Target, an HPP family protein from Pyxidicoccus (possibly a single domain of it): MQPIPQTRSIPGATPFDERPTERPAPNPCTVDEVMTRNVVTVPFDMPLQAVAELLLDCGISGAPVVDDAGRVLGLVSKTDLVRWQMDDGEDLDPRDVESGQSVEDATTAADVMTKGIVIVQAGTSLSEAAGVMARAGVHRVPVVDAAGMVVGLVTSMDFVRWVAGLP

Starting nanobody: QVQLVQSGGGLVQAGGSLRLSCAASVRLLIIRTIGWYRQAPGKQRELVADINYLGITNYADSGKGRFTISRDNAKNTVYLQMNRLKPEDTAVYYCHAVLFTVPPQEAWGQGTQVTVSS

Computed backbone of the complex, before any changes:
Amino acid sequence: MQPIPQTRSIPGATPFDERPTERPAPNPCTVDEVMTRNVVTVPFDMPLQAVAELLLDCGISGAPVVDDAGRVLGLVSKTDLVRWQMDDGEDLDPRDVESGQSVEDATTAADVMTKGIVIVQAGTSLSEAAGVMARAGVHRVPVVDAAGMVVGLVTSMDFVRWVAGLP
Amino acid sequence: QVQLVQSGGGLVQAGGSLRLSCAASVRLLIIRTIGWYRQAPGKQRELVADINYLGITNYADSGKGRFTISRDNAKNTVYLQMNRLKPEDTAVYYCHAVLFTVPPQEAWGQGTQVTVSS
């Protein structure tokens, strides 16, 4: 970590040497350096109660929704689940899944996920990824490879940790 | 880390039955696929049966019609009922789970010996 208090403390500097300078960019880091690599994903056809339990048991607030090939379709979050419950008013009940009677009518991850999400390619710089996230107003972005397969997940907390110099 | 604890197995005469059990340390709903592989001495480990998060089952030809996989979500336990056992079913049976992570994380049980005497 290179703390650079600008030139106020440098011996012999003139006042004009303290003009605003762009801080030296750290060596470019990519999303690969900070992303979560063992990404929990949610199949598109997963019943909503199982989605809720997966998020809770894994201690995560959201996860990419994927098709059978592993391609990203969207994101599902605890907020999506709460919004769905407020809009529809139906309780999540895991016994419906176990009974088999209502499986074909069960709400799935695909029904509640946020679609049209922003993704980034592996190798994208942190500054580019941060810009994409800021412009889109999103707190997490899947990282994909050239085939569109999920290889990671970058969150706002990953940037906070990176700025703080935390692992 | 998911732990899989197996029980069941043992020695049985040809034509007999055994039920293998596999208890997971997590809820089965967060496991993508769980089931059983087996390995006879000198052979490669091979799939026997599995069941996915939707309850859809898949059986290898070697046990189709004789073996049944089932689950009890309340007990976080998967069962393999093996009927009409043959000496060629003799093997160490391993419980196997695949998680929802990318890349898929896997867990294996400790193995249990099944011996079918003629």
């Amino acid at each position: 970590m290179q703390p650079i208090p600008q030139t106020r403390s440098i011996p012999g500097a003139t006042p004009f040497d303290e003009r605003p300078t762009e801080r030296p960019a750290p060596n470019p880091c990519t999303v690969d350096e900070v992303m979560t690599r063992n990404v929990v994903t949610v199949p598109f056809d997963m019943p909503l109660q199982a989605v809720a339990e997966l998020l809770l048991d894994c201690g995560i607030s959201g996860a990419p929704v994927v098709d059978d090939a592993g391609r990203v379709l969207g994101l599902v979050s605890k907020t999506d689940l709460v919004r769905w419950q407020m809009d529809d008013g139906e309780d999540l009940d895991p016994r419906d899944v176990e009974s088999g009677q209502s499986v074909e009518d069960a709400t799935t991850a695909a029904d509640v996920m946020t679609k049209g999400i922003v993704i980034v390619q592996a190798g994208t710089s942190l500054s580019e990824a941060a810009g994409v996230m800021a412009r889109a107003g999103v707190h997490r972005v899947p990282v994909v490879d050239a085939a569109g397969m999920v290889v990671g997940l970058v969150t706002s907390m990953d940037f906070v940790r990176w700025v703080a110099g935390l692992p | 880390q998911v732990q899989l604890v197996q029980s069941g197995g043992g020695l049985v005469q040809a034509g007999g039955s055994l039920r293998l059990s596999c208890a997971a340390s997590v809820r089965l709903l967060i496991i993508r696929t769980i089931g059983w592989y087996r390995q006879a001495p000198g052979k490669q480990r091979e799939l026997v049966a599995d069941i996915n998060y939707l309850g859809i089952t898949n059986y290898a030809d070697s046990g189709k019609g004789r073996f049944t996989i089932s689950r009890d979500n309340a007990k976080n336990t998967v069962y393999l009922q093996m009927n009409r056992l043959k000496p060629e079913d003799t093997a160490v049976y391993y419980c196997h789970a695949v998680l929802f992570t990318v890349p898929p994380q896997e867990a294996w049980g400790q193995g249990t010996q099944v011996t079918v005497s003629s």

The site combined a loop running from target N38 to P47 with a helix bearing A50, E53, L54, D57 and C58. Residues are numbered sequentially along each chain, not by an antibody scheme.

In the starting complex, the binder's CDR3 lay along the loop, with backbone hydrogen bonds from F100 to target T41 and from V102 to target V39. Y53 in CDR2 met the loop around D45, while R27 and I30 in CDR1 faced the helix. All structures were models, and every effect on binding was predicted by evaluating their interfaces rather than measured. Each round altered the template, meaning the best design so far.

## Round 1: Y53N and P103K

Predicted binding was much weaker with Y53N and P103K. Binder Y53 had rested against target P43, D45 and M46 and hydrogen-bonded to D45, whereas P103 only grazed target N38. The variant could not be placed reliably. Loss of the aromatic ring was a plausible cause, though the lysine may have contributed.

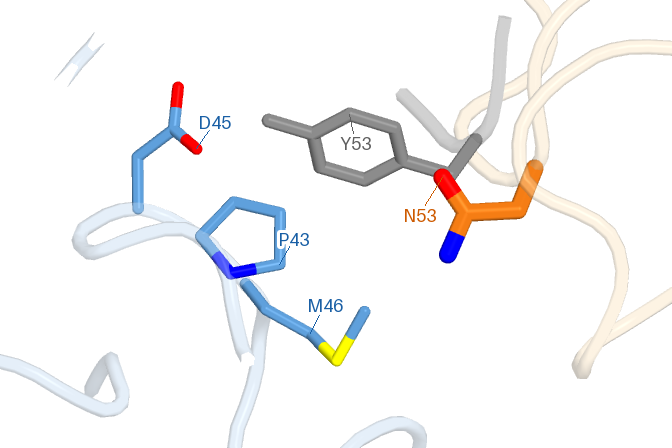
Y53N is shown with the old side chain in gray, the new one in orange, and target P43, D45 and M46 in blue. Only one of the repeated predictions is pictured each time, with dashes for its possible hydrogen bonds; a bond that most other predictions lack is treated as absent in the text.

## Round 2: F100H and Q105T

F100H with Q105T left the modelled interaction about as strong as before, and the template stayed. Histidine kept the backbone pairing with target T41 and covered target P43, M46 and L54 as phenylalanine had, suggesting that one flat ring could replace another. The shorter T105 retained only a light touch on target N38.

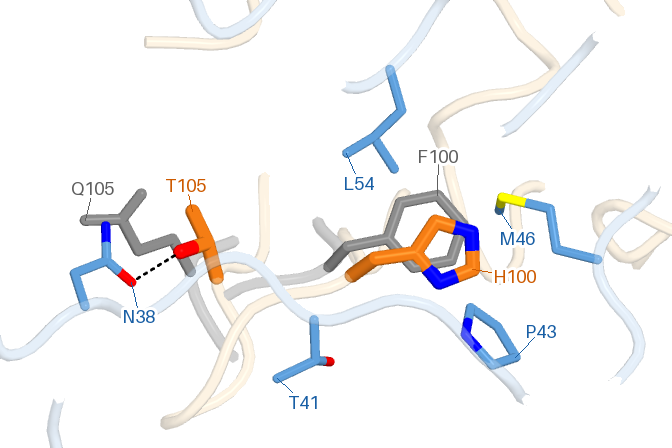
F100H and Q105T are shown with target N38, T41, P43, M46 and L54.

## Round 3: I30S and F100L

The calculation disfavored I30S with F100L. Binder I30 had lain against target L54 and D57, which the small serine scarcely reached. L100 preserved the hydrogen bonds to target T41 but lost M46. Thinner packing at either position could have explained the decline.

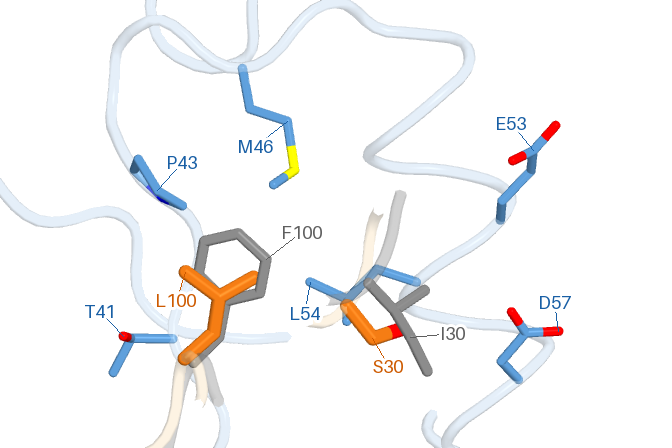
I30S and F100L appear beside target T41, P43, M46, L54 and D57.

## Round 4: Y53F and F100L

Y53F and F100L were predicted to destabilize the complex greatly. No dependable binding geometry emerged. Because the same leucine had allowed a defined complex in round 3, suspicion fell on Y53F, which removed the hydroxyl able to donate a hydrogen bond to target D45.

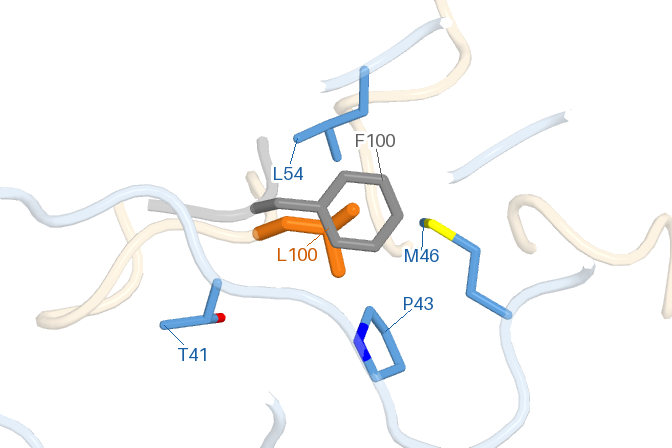
F100L is shown among target T41, P43, M46 and L54.

## Round 5: F100L and V102Q

With F100L and V102Q, predicted binding was stronger, and both substitutions entered the template. Q102 kept the backbone bond to target V39 and the contact with T41, and its longer side chain also reached V150.

L100 held on to target T41 and P43 but gave up M46 and L54. Binder R27 also lost its salt bridge to target E53, and I30 its contact with D57. The glutamine's added reach therefore seemed the likelier source of the gain, although it was not tested alone.

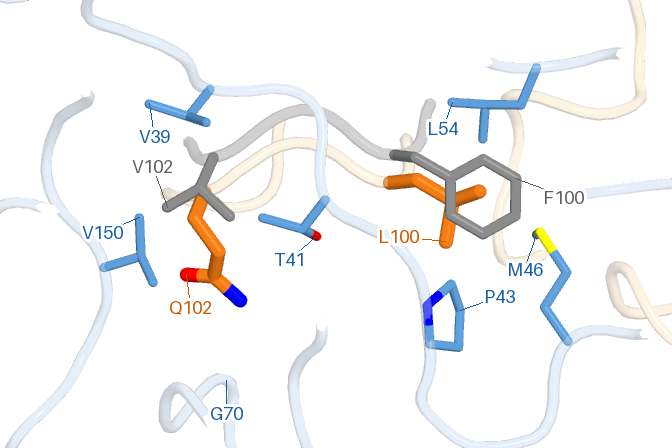
F100L and V102Q are drawn with target V39, T41, P43 and V150.

## Round 6: Y53F and L100V

The modelled interaction became far weaker with Y53F and L100V. The binder had no trustworthy placement, so new contacts could not be read. The hydroxyl facing target D45 was again missing, and valine also shortened the side chain that had touched target P43.

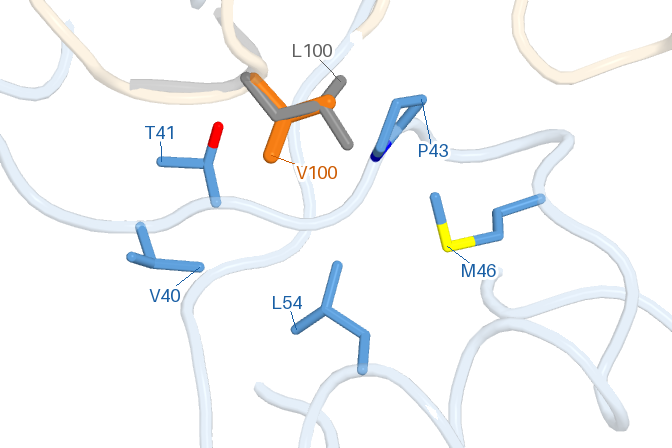
L100V is shown near target V40, T41, P43, M46 and L54.

## Round 7: Y53R and L100D

Y53R together with L100D was strongly disfavored by the calculation. Arginine might have been expected to pair with target D45, but no credible complex formed in the model. Both substitutions put charges where the template had packed against nonpolar target P43, which may have been costly.

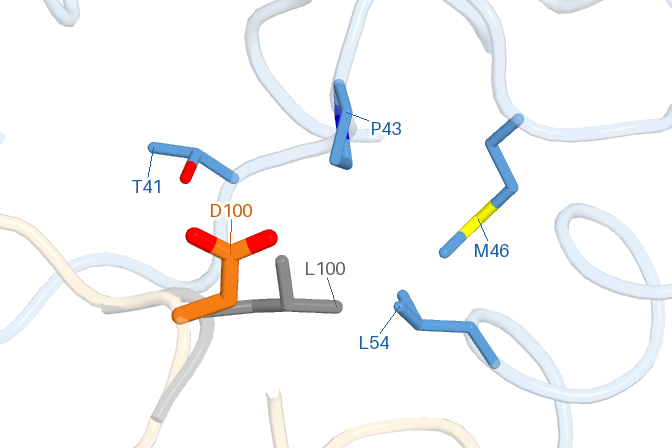
L100D appears with target T41, P43, M46 and L54.

## Round 8: I30R and T33V

I30R and T33V were predicted to stabilize the complex and were carried forward. Where isoleucine had touched target L54, R30 lay along D57 and C58, forming a salt bridge with D57 and a hydrogen bond to its backbone. Binder R27 regained its bridge to target E53, and L100 its contact with target L54.

A long, positive side chain appeared well suited to this acidic helix. Position 33 made no persistent target contact before or after, though an indirect effect remained possible.

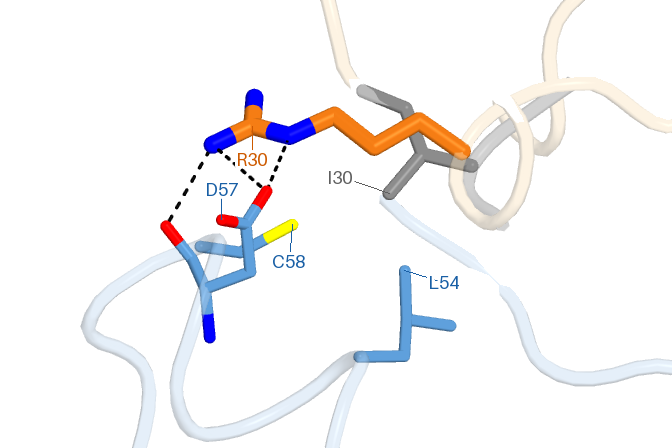
I30R is shown against target L54, D57 and C58.

## Round 9: L100I and P103K

L100I and P103K made predicted binding much weaker. In the template, L100 had contacted target P43 and L54, and P103 had brushed N38 and V150. The variant's position was too uncertain to interpret. Branching close to the backbone at 100, or loss of the rigid proline, could have disturbed CDR3.

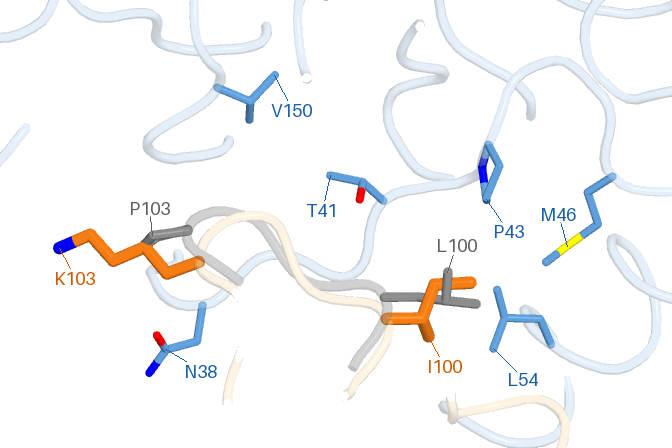
L100I and P103K are drawn with target N38, T41, P43, L54 and V150.

## Round 10: Y53I and P103A

The calculation heavily disfavored Y53I with P103A. Again it found no convincing arrangement of the two proteins. Isoleucine offered neither tyrosine's flat face for target P43 and M46 nor a donor for D45, so hydrophobicity alone seemed insufficient, although the proline had also been removed.

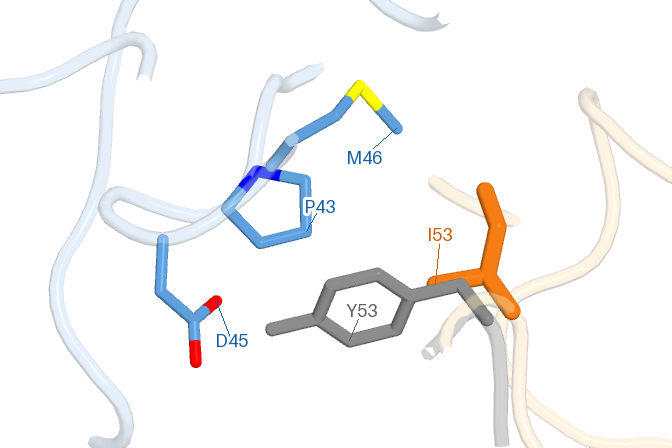
Y53I is shown beside target P43, D45 and M46.

## Round 11: L29S and T101V

A large destabilization was predicted for L29S with T101V. Binder L29 had nestled against target E53 and L54, and serine exchanged that packing for a hydrogen bond to D57. The salt bridges from binder R27 and R30 both disappeared. V101 touched target N38, V39 and V40 just as threonine had, which pointed to L29 as a likely brace for CDR1.

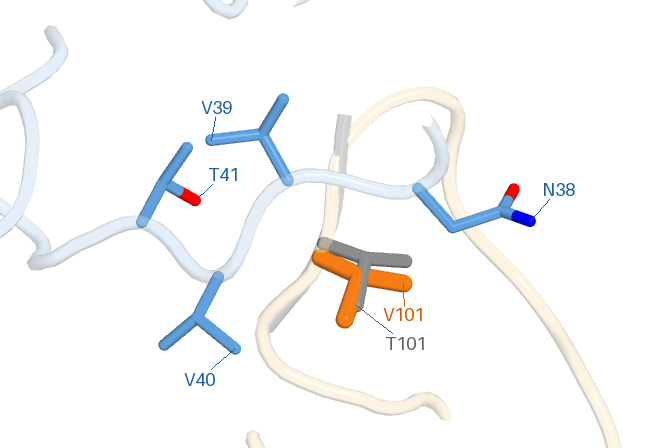
T101V appears alongside target N38, V39, V40 and T41.

## Round 12: R30H and L54R

Predicted binding was essentially unchanged by the binder substitutions R30H and L54R, and neither was kept. H30 hydrogen-bonded to target D57 and touched target L54, but made no salt bridge. In CDR2, binder residue 54 left target P47 to form a salt bridge with D45 and a hydrogen bond to the backbone of target V103. A gain in one loop may have offset a loss in the other.

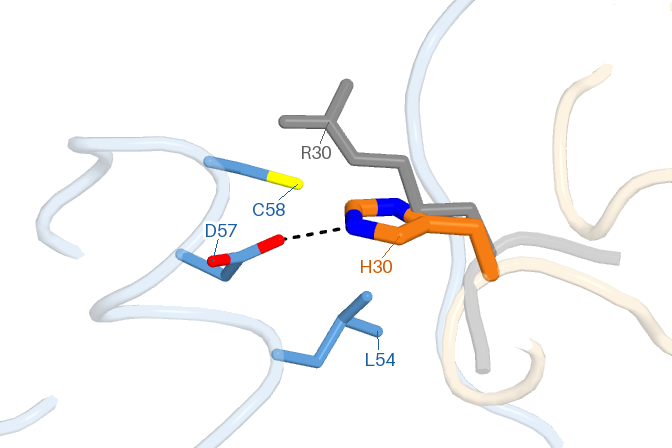
R30H is shown with target L54, D57 and C58.

## Round 13: Y53E and L54V

Y53E and L54V in the binder weakened the modelled interaction sharply. The glutamate still touched target M46, but it lost P43 and placed a negative charge near D45, where tyrosine had made a hydrogen bond. V54 kept the contact with target P47, so repulsion and lost packing at position 53 were the more likely explanation.

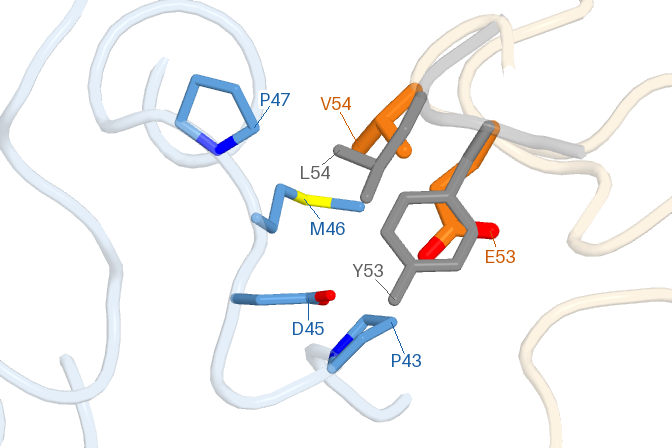
Y53E and L54V are drawn with target P43, D45, M46 and P47.

## Round 14: T101V and P104R

The calculation favored T101V with P104R, and this variant became the template. V101 touched only target N38, where threonine had also reached V39 and V40. Position 104 had no lasting target contact in either form.

Binder Q102, however, gained hydrogen bonds to the backbones of target G70 and V150, while L100 lost a hydrogen bond to target T41 and its contact with target L54. CDR3 may have settled into a better position, but the contacts did not show which substitution was responsible.

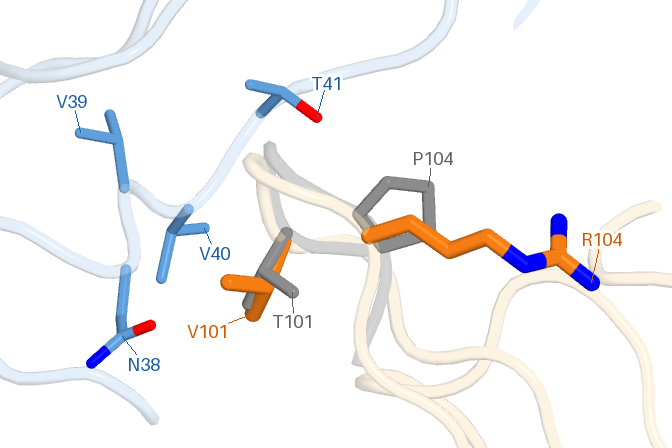
T101V and P104R are shown with target N38, V39, V40 and T41.

## Round 15: R30K and L100H

R30K with L100H was about neutral in the calculation, leaving the template in place. Lysine preserved the salt bridge to target D57 without arginine's hydrogen bond to its backbone. H100 kept the pairing with target T41 and added contacts with target M46 and L54, while Q102 lost its hydrogen bond to V150. These exchanges appeared to balance.

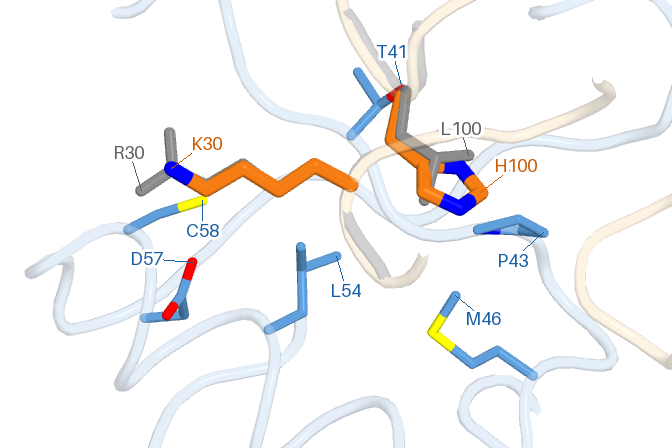
R30K and L100H appear with target T41, P43, M46, L54, D57 and C58.

## Round 16: R27Q and Y53N

Predicted binding fell steeply with R27Q and Y53N. The pair removed the charge that had bridged to target E53 and D57 and the ring that had covered P43, D45 and M46. No reliable complex was obtained, and the two losses could not be separated.

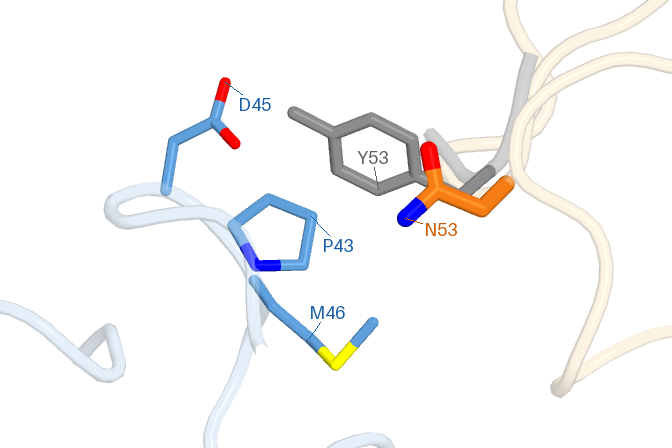
Y53N is drawn next to target P43, D45 and M46.

## Round 17: R27Y and Q102S

The modelled interaction held roughly steady with R27Y and Q102S, which were not adopted. Y27 leaned on target D57 without either of arginine's salt bridges, suggesting that those were dispensable. S102 lost target T41 and G70 but kept the backbone pairing with V39 and still hydrogen-bonded to the backbone of V150.

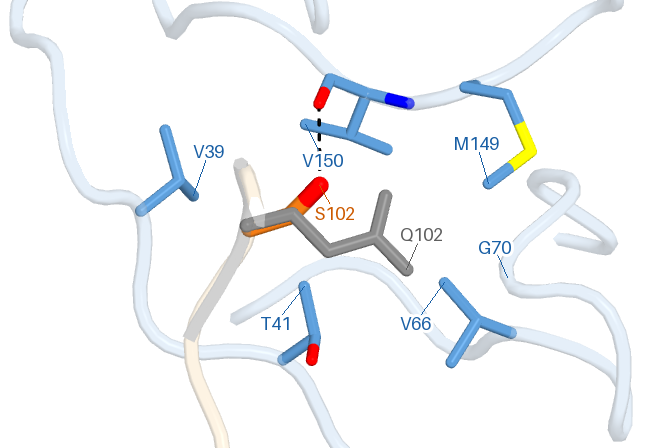
Q102S is shown among target V39, T41, G70 and V150.

## Round 18: L29F and Q102G

L29F and Q102G were predicted to destabilize the complex severely. Glycine made backbone bonds to target N38 and V39 but had no side chain to reach T41, G70 or V150. The bulkier F29 traded target A50 for D57, while binder R30 lost its packing on D57 and its hydrogen bond to that residue's backbone. Crowding at the helix, the missing side chain at 102, or both could have been responsible.

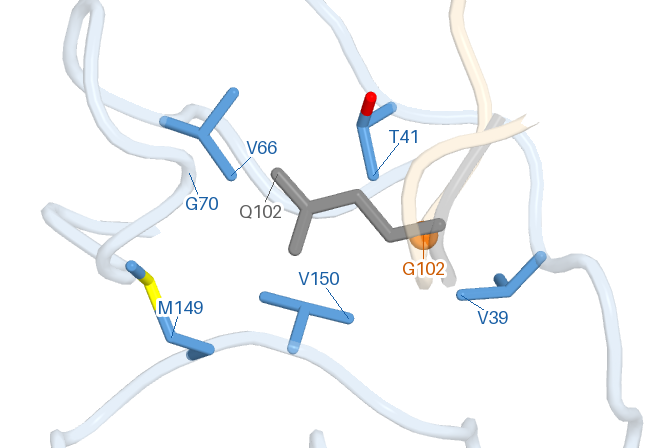
Q102G appears with target V39, T41, G70 and V150.

## The final design

The best design was the template from round 14, carrying I30R, T33V, F100L, T101V, V102Q and P104R. Its predicted binding was much stronger than that of the starting nanobody, and its interface was modelled with confidence.

Final sequence: QVQLVQSGGGLVQAGGSLRLSCAASVRLLRIRVIGWYRQAPGKQRELVADINYLGITNYADSGKGRFTISRDNAKNTVYLQMNRLKPEDTAVYYCHAVLLVQPRQEAWGQGTQVTVSS

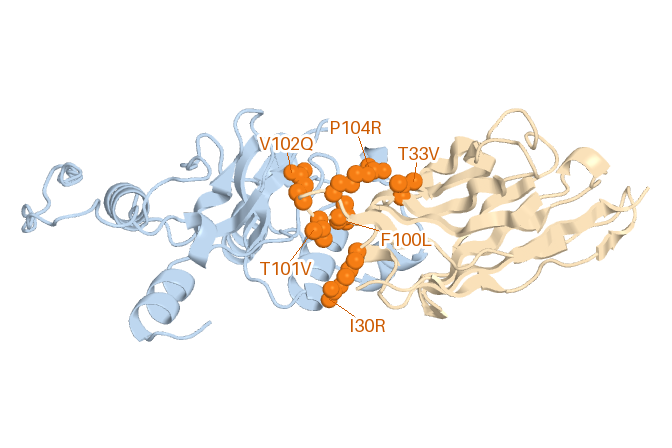
The whole final complex is shown with the target in pale blue, the binder in pale orange, and side chains that differ from the start as orange spheres.

## What the predictions favored

In CDR2, the predictions favored tyrosine at 53, with its ring against target P43 and M46 and a hydrogen bond to D45. Every variant lacking it fared far worse, even with phenylalanine, although each also carried a second substitution.

In CDR3, they favored backbone pairing from positions 100 and 102 to target T41 and V39. Leucine, phenylalanine and histidine were all accommodated at 100. Position 102 appeared best served by a polar side chain reaching target V150, with glutamine retained and serine tolerated.

In CDR1, they favored leucine at 29 against the helix and a residue at 30 able to bond to target D57, such as arginine, with lysine and histidine comparable in the pairs tried.

The calculations argued most consistently against replacing Y53, including with an acid beside target D45. Serine or phenylalanine at 29, serine at 30, valine, isoleucine or aspartate at 100, glycine at 102 and replacement of P103 also occurred only in disfavored designs, though none was tested alone.